A binder for this site has to cover a surface where lysines, an arginine and acidic side chains lie among hydrophobic groups. Burying a charge is costly unless a partner replaces the water it loses, so shape and polarity must be matched together. The target was a glycosyltransferase 2-like domain-containing protein from Strongylidae, possibly a single domain of it, and the binder was an antibody Fv. All structures and outcomes were computed, and none was confirmed by experiment.

Target sequence: MNTSPFILKIYLQSKETSDFPLVAVSIFIAKPIPFVEEMLEAFAKLDYPKKKIVLYIFNSQPFVMNFLSKHGDEYYSKKIVNGVTEIGDREARQEALTFASRFDTDFLFMLDGDVMFTNEKTIQILIEASVNYEL

Starting antibody: VH: QVQLKESGPGLVAPSQSLSITCTVSGFSLTRYLVHWVRQPPGKGLEWLGIIYRDGSKSYDSALMSRLSISKDNSKSQVFLKMNSLQSTDTAMYYCASTLFRPGEVSSYWGQGTLVTVSA VL: DVLMTQTPLSLPVSLGDQASISCRSSQINPYYIDPDSLEWYLQKPGQSPKLLIYKVSDRASGVPDRFSGSGSGTDFTLKISGVEAEDLGVYYCFQEQGGTYTFGGGTQLEIK

A model of the two together, with the target as the first chain:
Amino acid sequence: MNTSPFILKIYLQSKETSDFPLVAVSIFIAKPIPFVEEMLEAFAKLDYPKKKIVLYIFNSQPFVMNFLSKHGDEYYSKKIVNGVTEIGDREARQEALTFASRFDTDFLFMLDGDVMFTNEKTIQILIEASVNYEL
Amino acid sequence: QVQLKESGPGLVAPSQSLSITCTVSGFSLTRYLVHWVRQPPGKGLEWLGIIYRDGSKSYDSALMSRLSISKDNSKSQVFLKMNSLQSTDTAMYYCASTLFRPGEVSSYWGQGTLVTVSA
Amino acid sequence: DVLMTQTPLSLPVSLGDQASISCRSSQINPYYIDPDSLEWYLQKPGQSPKLLIYKVSDRASGVPDRFSGSGSGTDFTLKISGVEAEDLGVYYCFQEQGGTYTFGGGTQLEIK
Repeated sequence: MNTSPFILKIYLQSKETSDFPLVAVSIFIAKPIPFVEEMLEAFAKLDYPKKKIVLYIFNSQPFVMNFLSKHGDEYYSKKIVNGVTEIGDREARQEALTFASRFDTDFLFMLDGDVMFTNEKTIQILIEASVNYEL
Repeated sequence: QVQLKESGPGLVAPSQSLSITCTVSGFSLTRYLVHWVRQPPGKGLEWLGIIYRDGSKSYDSALMSRLSISKDNSKSQVFLKMNSLQSTDTAMYYCASTLFRPGEVSSYWGQGTLVTVSA
Repeated sequence: DVLMTQTPLSLPVSLGDQASISCRSSQINPYYIDPDSLEWYLQKPGQSPKLLIYKVSDRASGVPDRFSGSGSGTDFTLKISGVEAEDLGVYYCFQEQGGTYTFGGGTQLEIK
């Protein structure tokens, strides 16, 4: 039960959103985990326009380059950090926030590499959940 | 619409400190970053540092011991401070931002403010 | 620190010529791959710089089709097809590596 926490950081704006707001998604692949390639392929198949996703990947393994060569130019923007030994998890999450801060987005979704995408509408569900949470 | 304007001291004595204010309009500092850039007379552009929408900062590694960047979101102002000025710090100082709006990416620069370091 | 080297330093052209400007970084940071940070700026005489190209190859708003960017790794190129008088000035590349940004040294585009 000691998985890295899934962190959602959400900048609220008006209650009405466009059909596909620009979202920042950060994926943290800190360890060699089975099925990362399958997870990335499932991520690429999500029913959300890739040109509306700003992508950050913290990666300990070079195989992410295959995913990037296939899909990388389809996203609005991307940044990859290869080097768990170079920086720690806290620094990587701060850097993901800093990268997202370059863009006009109200949503930042932080995902650990062990998540599974079983619903093609995952991004829409995350947006809806964050909009409906009220103080 | 989008505007940035630098305001600085003009003439400063060596060893003194520089303070420049960048006043922005047409966009919010809670959503967009600001760079500081300088250009010595007749020379190229030199990046000084950046402040992001969340207030985090980064500086040129050679100058970081002398630089401080901060902002006031409510006043739409970004501040540059530089200590221990020398004649080589004479330059036009700019603040700038690139707005990454879907379908419309543009950069906006102030007109610059000349700072001369002279005895 | 990363050094951004531009060539040529001065590029004399005739109006209507094709121009090509190169930008090289001294190294790729092996731990930070930010392929979308490379930008090109034009500074016309007496003016502030203006963004031409972002994300290596994307034109900023209002930038004509004659400007194109390309490259990867440490090597990037700006091409201008059919140079016009309004294109004269100094061109700079600009890139982030490891959390800091660096301008290239500049390339002056001028009429022969």

Residues are numbered sequentially along each chain, without an antibody numbering scheme. In the starting model, the heavy chain met the target's helix around S101 and the following loop, where heavy R31 formed salt bridges with target D104 and D106. Light CDR-L1 lay along the target strand from S77 to V81.

The first mutant combined light Y32F and D34Y in CDR-L1 with light E96D in CDR-L3, and scored far below the start. It could not be placed reliably on the target. Light Y32 had rested against target V81 and E95, light D34 had paired with target K79 and R102, and light E96 with K79. Removing one carboxylate and shortening the other may have left these positive charges poorly compensated.

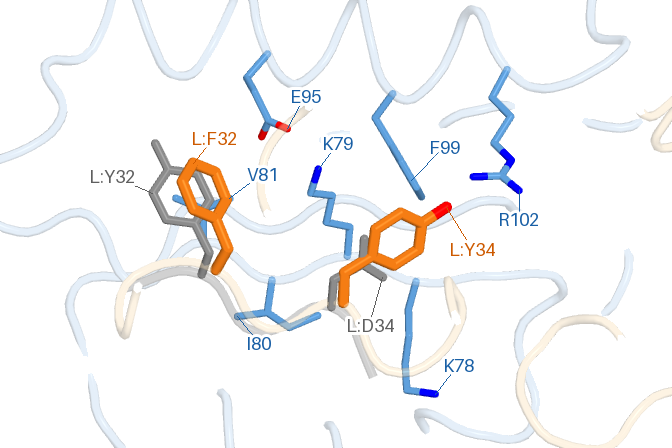
Light D34Y and Y32F near target K79, V81, E95 and R102, with old side chains gray, new ones orange and target residues blue. These views use one predicted model apiece and draw its polar contacts as dashes; the description keeps to bonds found in a majority of the models.

Heavy Y52D, R53H and S56A in CDR-H2, together with light Y32L, were predicted to destabilize the complex greatly. No dependable binding geometry emerged. Heavy Y52 had covered target T98 and S101, while heavy R53 had hydrogen-bonded to the backbone of target F103 and T105. The shorter replacements probably could not supply the same coverage and reach.

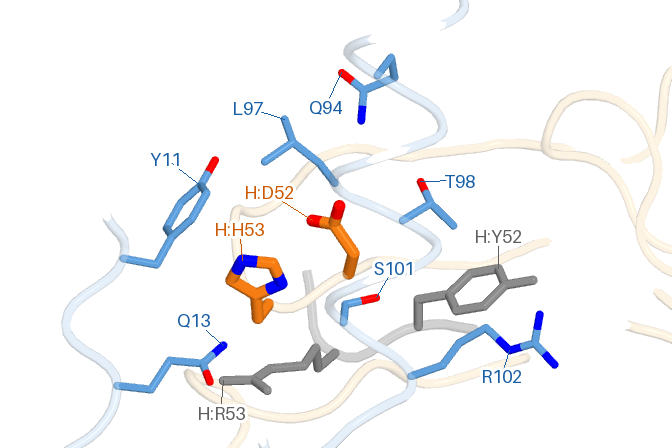
Heavy R53H and Y52D near target T98, S101 and R102.

Light I33T in CDR-L1, paired with light G98S in CDR-L3, came out behind the start in the prediction. Light I33 had formed a main-chain hydrogen bond with target I80, and light G98 had made no lasting contact. The mutant's placement was uncertain, and the old contacts did not explain why, since threonine can make the same backbone bond.

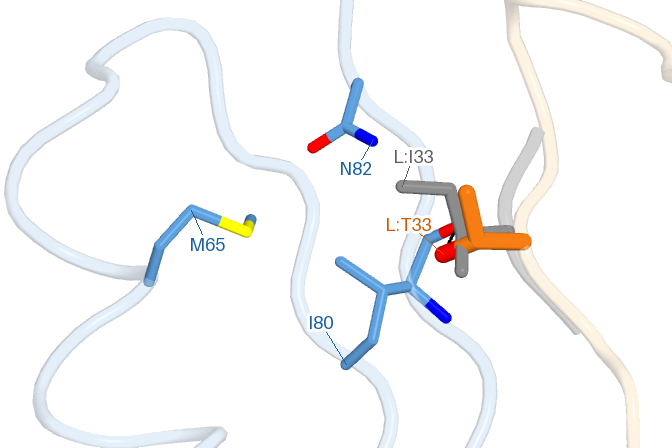
Light I33T beside target M65, I80 and N82.

Heavy S56L and L99I, combined with the same light I33T and G98S, were predicted to bind far better than the start. In CDR-H2, heavy S56 had only grazed target Q94 and T98, whereas leucine settled against both. In CDR-H3, heavy I99 gained contact with target D104, and its neighbor F100 formed a main-chain bond to that residue. Light T33 kept the bond to target I80 and added one to N82. Because the light pair alone had scored lower, the gain depended on one or both heavy mutations, plausibly through fuller coverage of the surface. All four were carried forward in the best design so far.

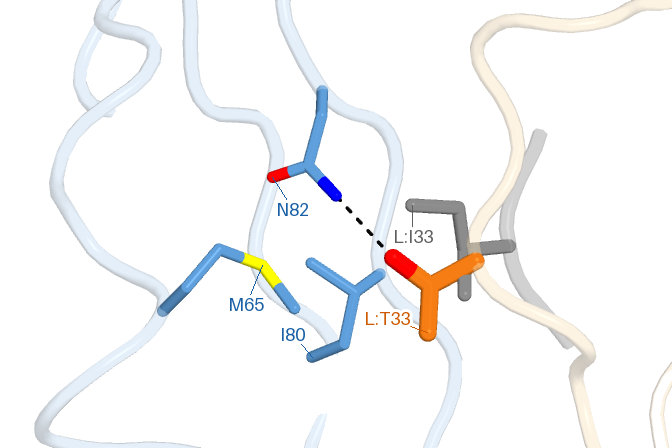
Light I33T with target M65, I80 and N82.

With heavy L33Q in CDR-H1 and heavy R53I, the prediction fell far behind the best design so far. Glutamine preserved the leucine's contact with target R102 and added a hydrogen bond to S101. Isoleucine, however, lost the arginine's contact with target Y11 and its bond to the T105 backbone, and nearby heavy Y52 and L56 each lost some contact. The new bond apparently did not offset a looser CDR-H2.

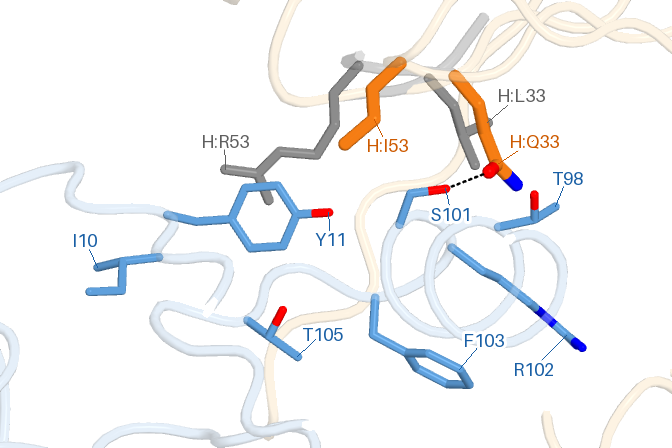
Heavy R53I and L33Q among target Y11, S101, R102 and T105.

A mutant carrying heavy R53V and F100Y also scored far lower, and its position on the target was unresolved. Valine, like isoleucine, has no side-chain donor for the backbone of target T105. Heavy F100 had lain against target F103, where an added hydroxyl might have been awkward, but the two effects could not be separated.

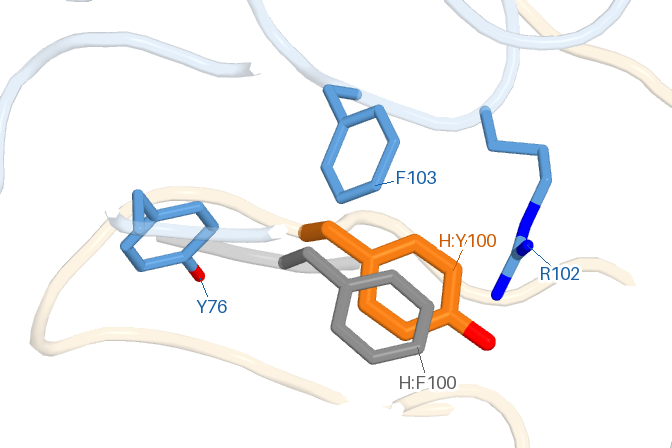
Heavy F100Y near target Y76, R102 and F103.

Heavy S58D, heavy F100R and light Q97L were together predicted to be harmless, scoring about level with the best design so far. Heavy R100 retained the contact with target F103 and the main-chain bond to D104, and added a hydrogen bond to the R102 backbone. Heavy position 58 in CDR-H2 and light position 97 in CDR-L3 had no steady contact before or after. Elsewhere, light D36 lost its salt bridge to target K78, and heavy I99 its contact with D104. Gains and losses seemed to cancel, and the mutations were not kept.

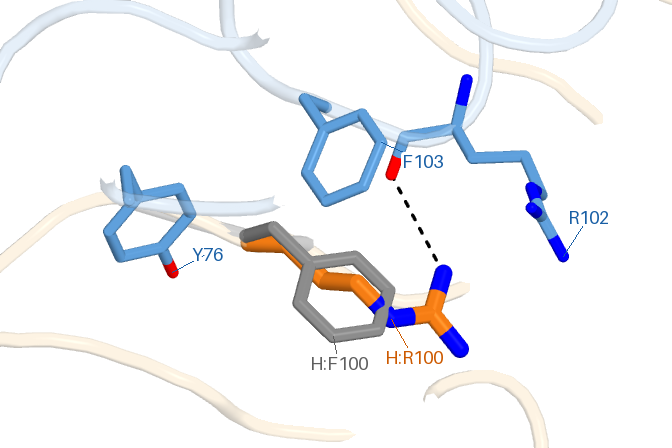
Heavy F100R beside target Y76, R102 and F103.

Heavy Y32H, heavy L56V and light Y32N were predicted to bind worse. In CDR-H1, histidine still touched target D104 but lacked the tyrosine's hydrogen bond to it. Valine only brushed target T98, where leucine had covered both Q94 and T98. Asparagine gave up the light tyrosine's close fit against target K79, V81 and E95, along with a hydrogen bond to E95. All three side chains were smaller, and probably fell short of their partners.

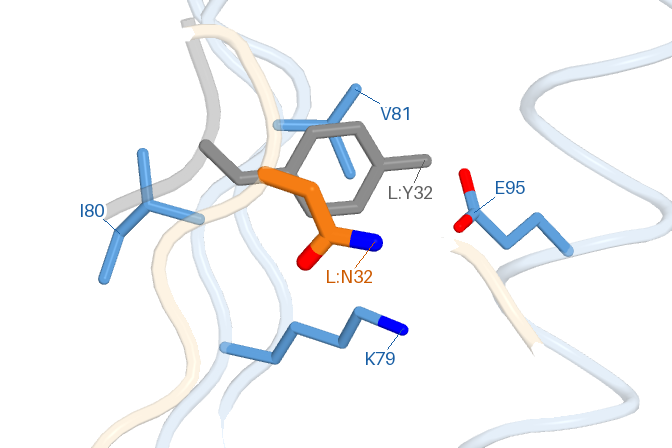
Light Y32N near target K79, V81 and E95.

The combination of heavy R31I with light Y32W and D36T was predicted to be very harmful. The model found no convincing arrangement for this complex. Two charged anchors had been removed at once: heavy R31 in CDR-H1 had bridged to target D104 and D106, and light D36 in CDR-L1 to target K78. Neutral replacements could form neither link, and the bulky tryptophan may have added strain.

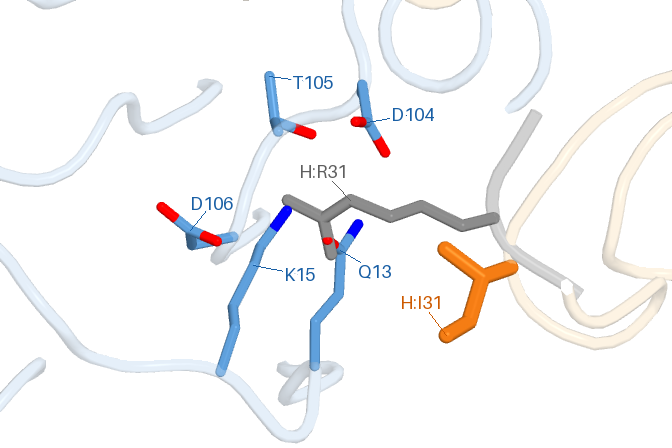
Heavy R31I near target K15, D104 and D106.

Heavy S58D and F100R, this time with light Q97 unchanged, scored above the best design so far and were adopted. Heavy R100 again kept the phenylalanine's contacts and bonded to the backbone of target R102, despite the nearby like charge. Arginine can lay its aliphatic stem against a ring such as target F103 while its tip donates hydrogen bonds. Heavy D58 stayed off the target, but heavy R53 gained bonds to target S101 and T105, and heavy L56 reached target L97. Neither mutation was tested alone. Comparison with the earlier triple mutant suggested that light Q97L had canceled the benefit, for reasons its contacts did not reveal.

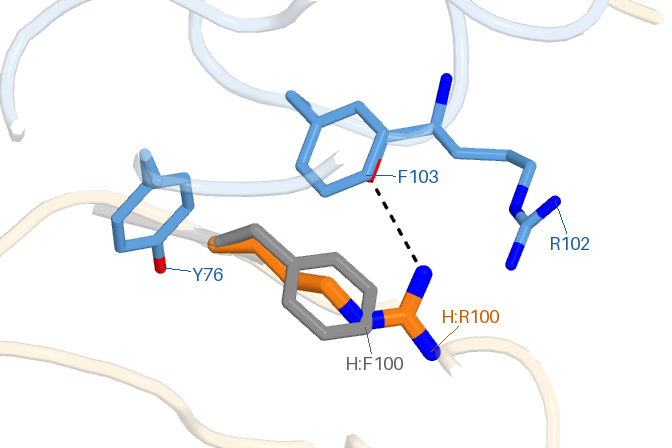
Heavy F100R with target Y76, R102 and F103.

Next, heavy T30S, heavy G55D and light S37A were predicted to stabilize the complex further, and all three were retained. Heavy S30 in CDR-H1 came to skim target Y11, heavy D55 in CDR-H2 made no persistent contact, and light A37 in CDR-L1 grazed target R102 as serine had. Such marginal contacts did not account for the improvement, although an indirect effect on loop shape was possible.

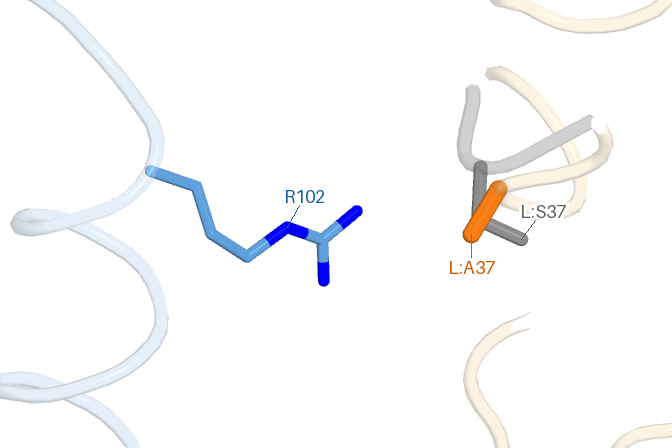
Light S37A next to target R102.

Heavy P102L with light T33V came out behind this new design in the prediction. Light T33 by now made only glancing contact, and valine restored the main-chain bond to target I80 while lying against that residue. In CDR-H3, however, heavy P102 had nestled among target L22, K52 and Y76, and leucine held none of these contacts. Heavy R101 also lost its backbone bond to target Y76. The rigid proline ring may have both filled the site and shaped the loop.

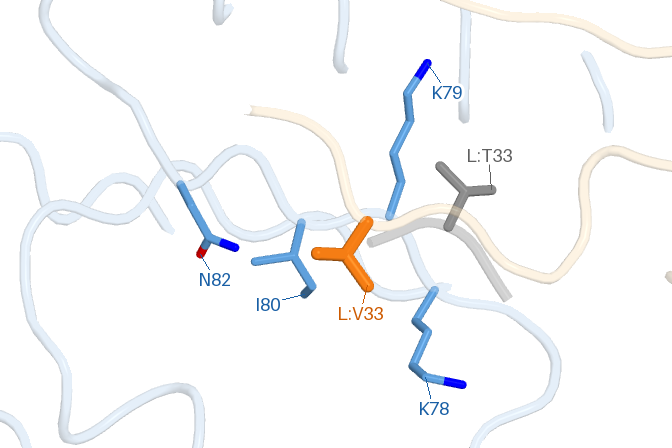
Light T33V near target K78, K79, I80 and N82.

Heavy Y32L, Y52A, R53T and D54Y were predicted to bind far worse. Replacing the two tyrosines removed close contacts with target D104, T98 and S101. Heavy T53 bonded to target S101 but reached neither Y11 nor T105. Heavy D54 had hydrogen-bonded to target Y11, whereas tyrosine lay against L97 instead. Heavy R31 lost contacts too, suggesting that CDR-H1 and CDR-H2 supported one shared network.

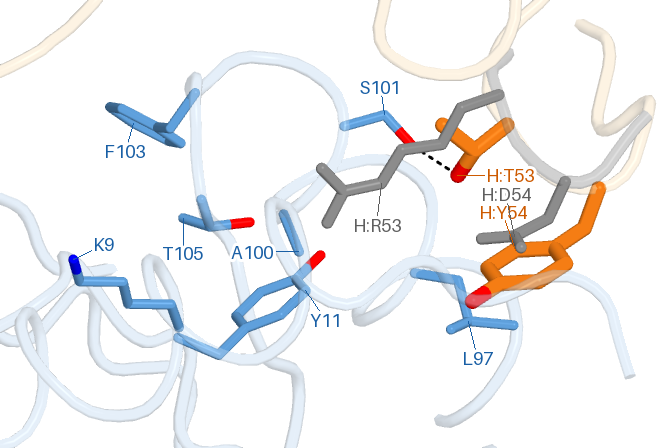
Heavy R53T and D54Y among target Y11, L97, S101 and T105.

A large predicted destabilization also followed heavy R31N, heavy R101L and light Y32W. The mutant had no trustworthy placement. Both arginines had formed salt bridges with target D104, and heavy R31 with D106 as well, so this acidic patch probably suffered from losing its countercharges. Light Y32 had by then been only marginally in contact, and tryptophan's share of the effect was unclear.

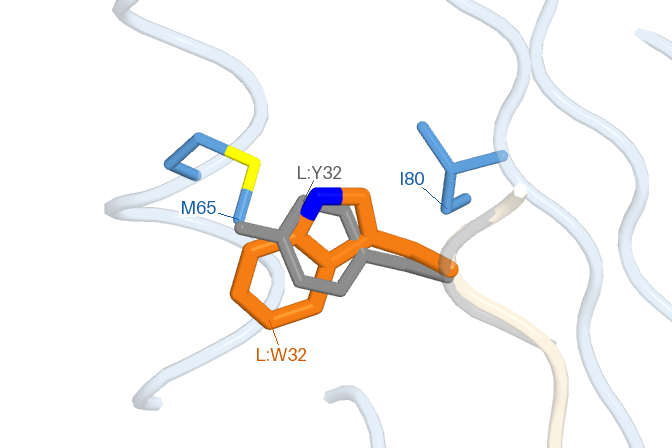
Light Y32W near target M65 and I80.

In CDR-H3, heavy I99Q and P102S were predicted to be harmful. Glutamine lost the isoleucine's faint contact with target D104. Serine hydrogen-bonded to target K52, but gave up the proline's fit against L22, K52 and Y76, and heavy R31 and R53 lost some bonds. A small polar group seemed a poor substitute for the ring.

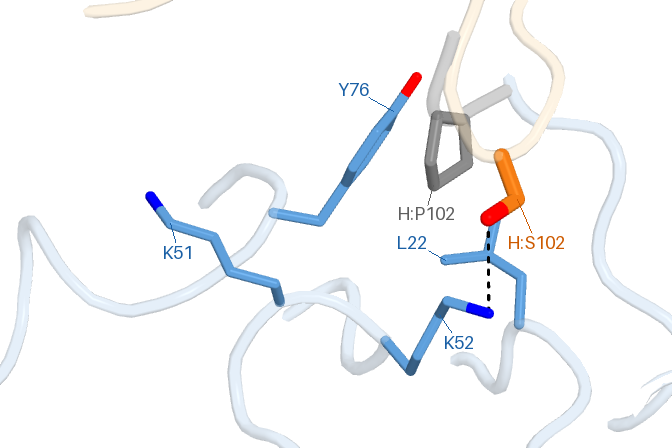
Heavy P102S among target L22, K52 and Y76.

Heavy R31T with P102Y scored far below the best design so far. Threonine still touched target Q13, but lost the salt bridges to D104 and D106 and the bonds to the Y11 and D104 backbones. Tyrosine, like leucine before it, found no steady contact where proline had fitted. New light-chain contacts with target Y76 and R102 apparently could not compensate.

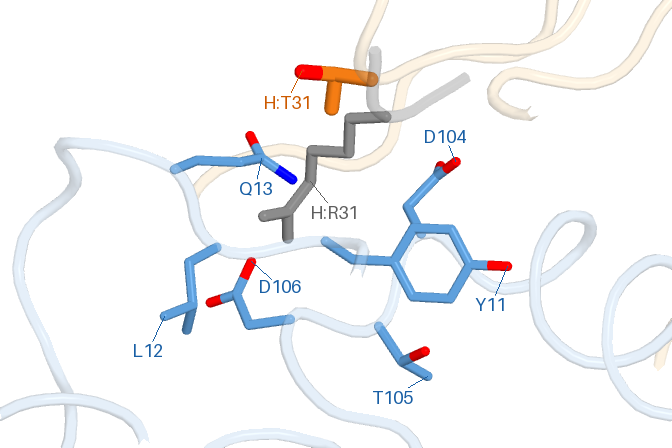
Heavy R31T near target Y11, Q13, D104 and D106.

Heavy L56T, heavy R101K and light D34Y came out far behind in the prediction. No reliable complex was obtained. Heavy L56 had spanned target Q94, L97 and T98, a patch that the shorter, polar threonine probably covered less well. Lysine kept the charge of heavy R101 but lacked its broad guanidinium group for engaging target D104. Light D34 had only skimmed target K78, though a tyrosine there might have caused crowding.

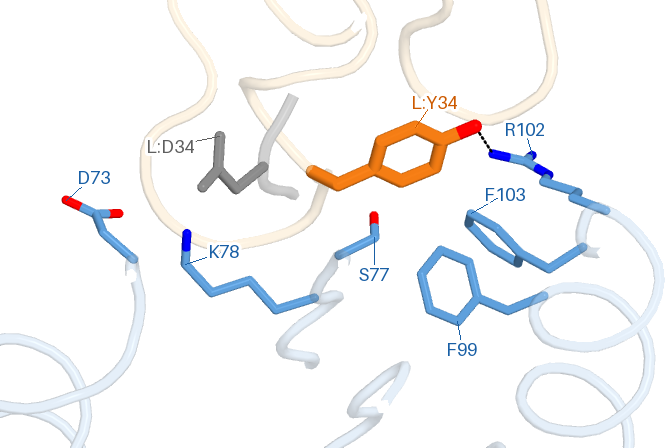
Light D34Y near target S77, K78 and R102.

The best design overall carried heavy T30S, G55D, S56L, S58D, L99I and F100R, with light I33T, S37A and G98S. It scored far above the start, and its interface was predicted with confidence.

Final antibody: VH: QVQLKESGPGLVAPSQSLSITCTVSGFSLSRYLVHWVRQPPGKGLEWLGIIYRDDLKDYDSALMSRLSISKDNSKSQVFLKMNSLQSTDTAMYYCASTIRRPGEVSSYWGQGTLVTVSA VL: DVLMTQTPLSLPVSLGDQASISCRSSQINPYYTDPDALEWYLQKPGQSPKLLIYKVSDRASGVPDRFSGSGSGTDFTLKISGVEAEDLGVYYCFQEQSGTYTFGGGTQLEIK

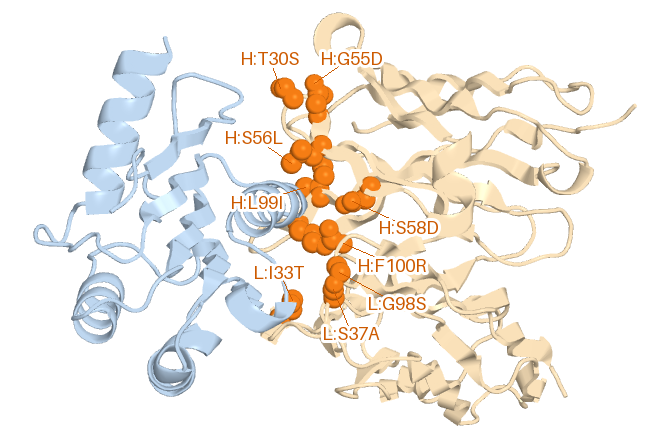
The final complex, with the target pale blue, the binder pale orange and side chains that differ from the start as orange spheres.

Because mutations came in groups, the preferences at individual positions remained inferences. The predictions favored an interface carried mainly by the heavy chain, with arginines at heavy 31 and 101 facing the target's acidic D104 and D106 patch and another at heavy 53 reaching target Y11, S101 and T105. Heavy Y32 and D54 supplied hydrogen bonds to target D104 and Y11. The target helix was best covered by tyrosine at heavy 52 and leucine at heavy 56, and the site between target L22, K52 and Y76 by proline at heavy 102. Arginine at heavy 100 suited target F103 while preserving the main-chain bond to D104. On the light chain, E96 provided a countercharge for target K79 and R102, while most CDR-L1 contacts faded. The predictions disfavored combinations that removed the anchoring arginines, shrank the side chains covering the helix, replaced the proline, or substituted light Y32 or D34, even when a replacement made a new hydrogen bond.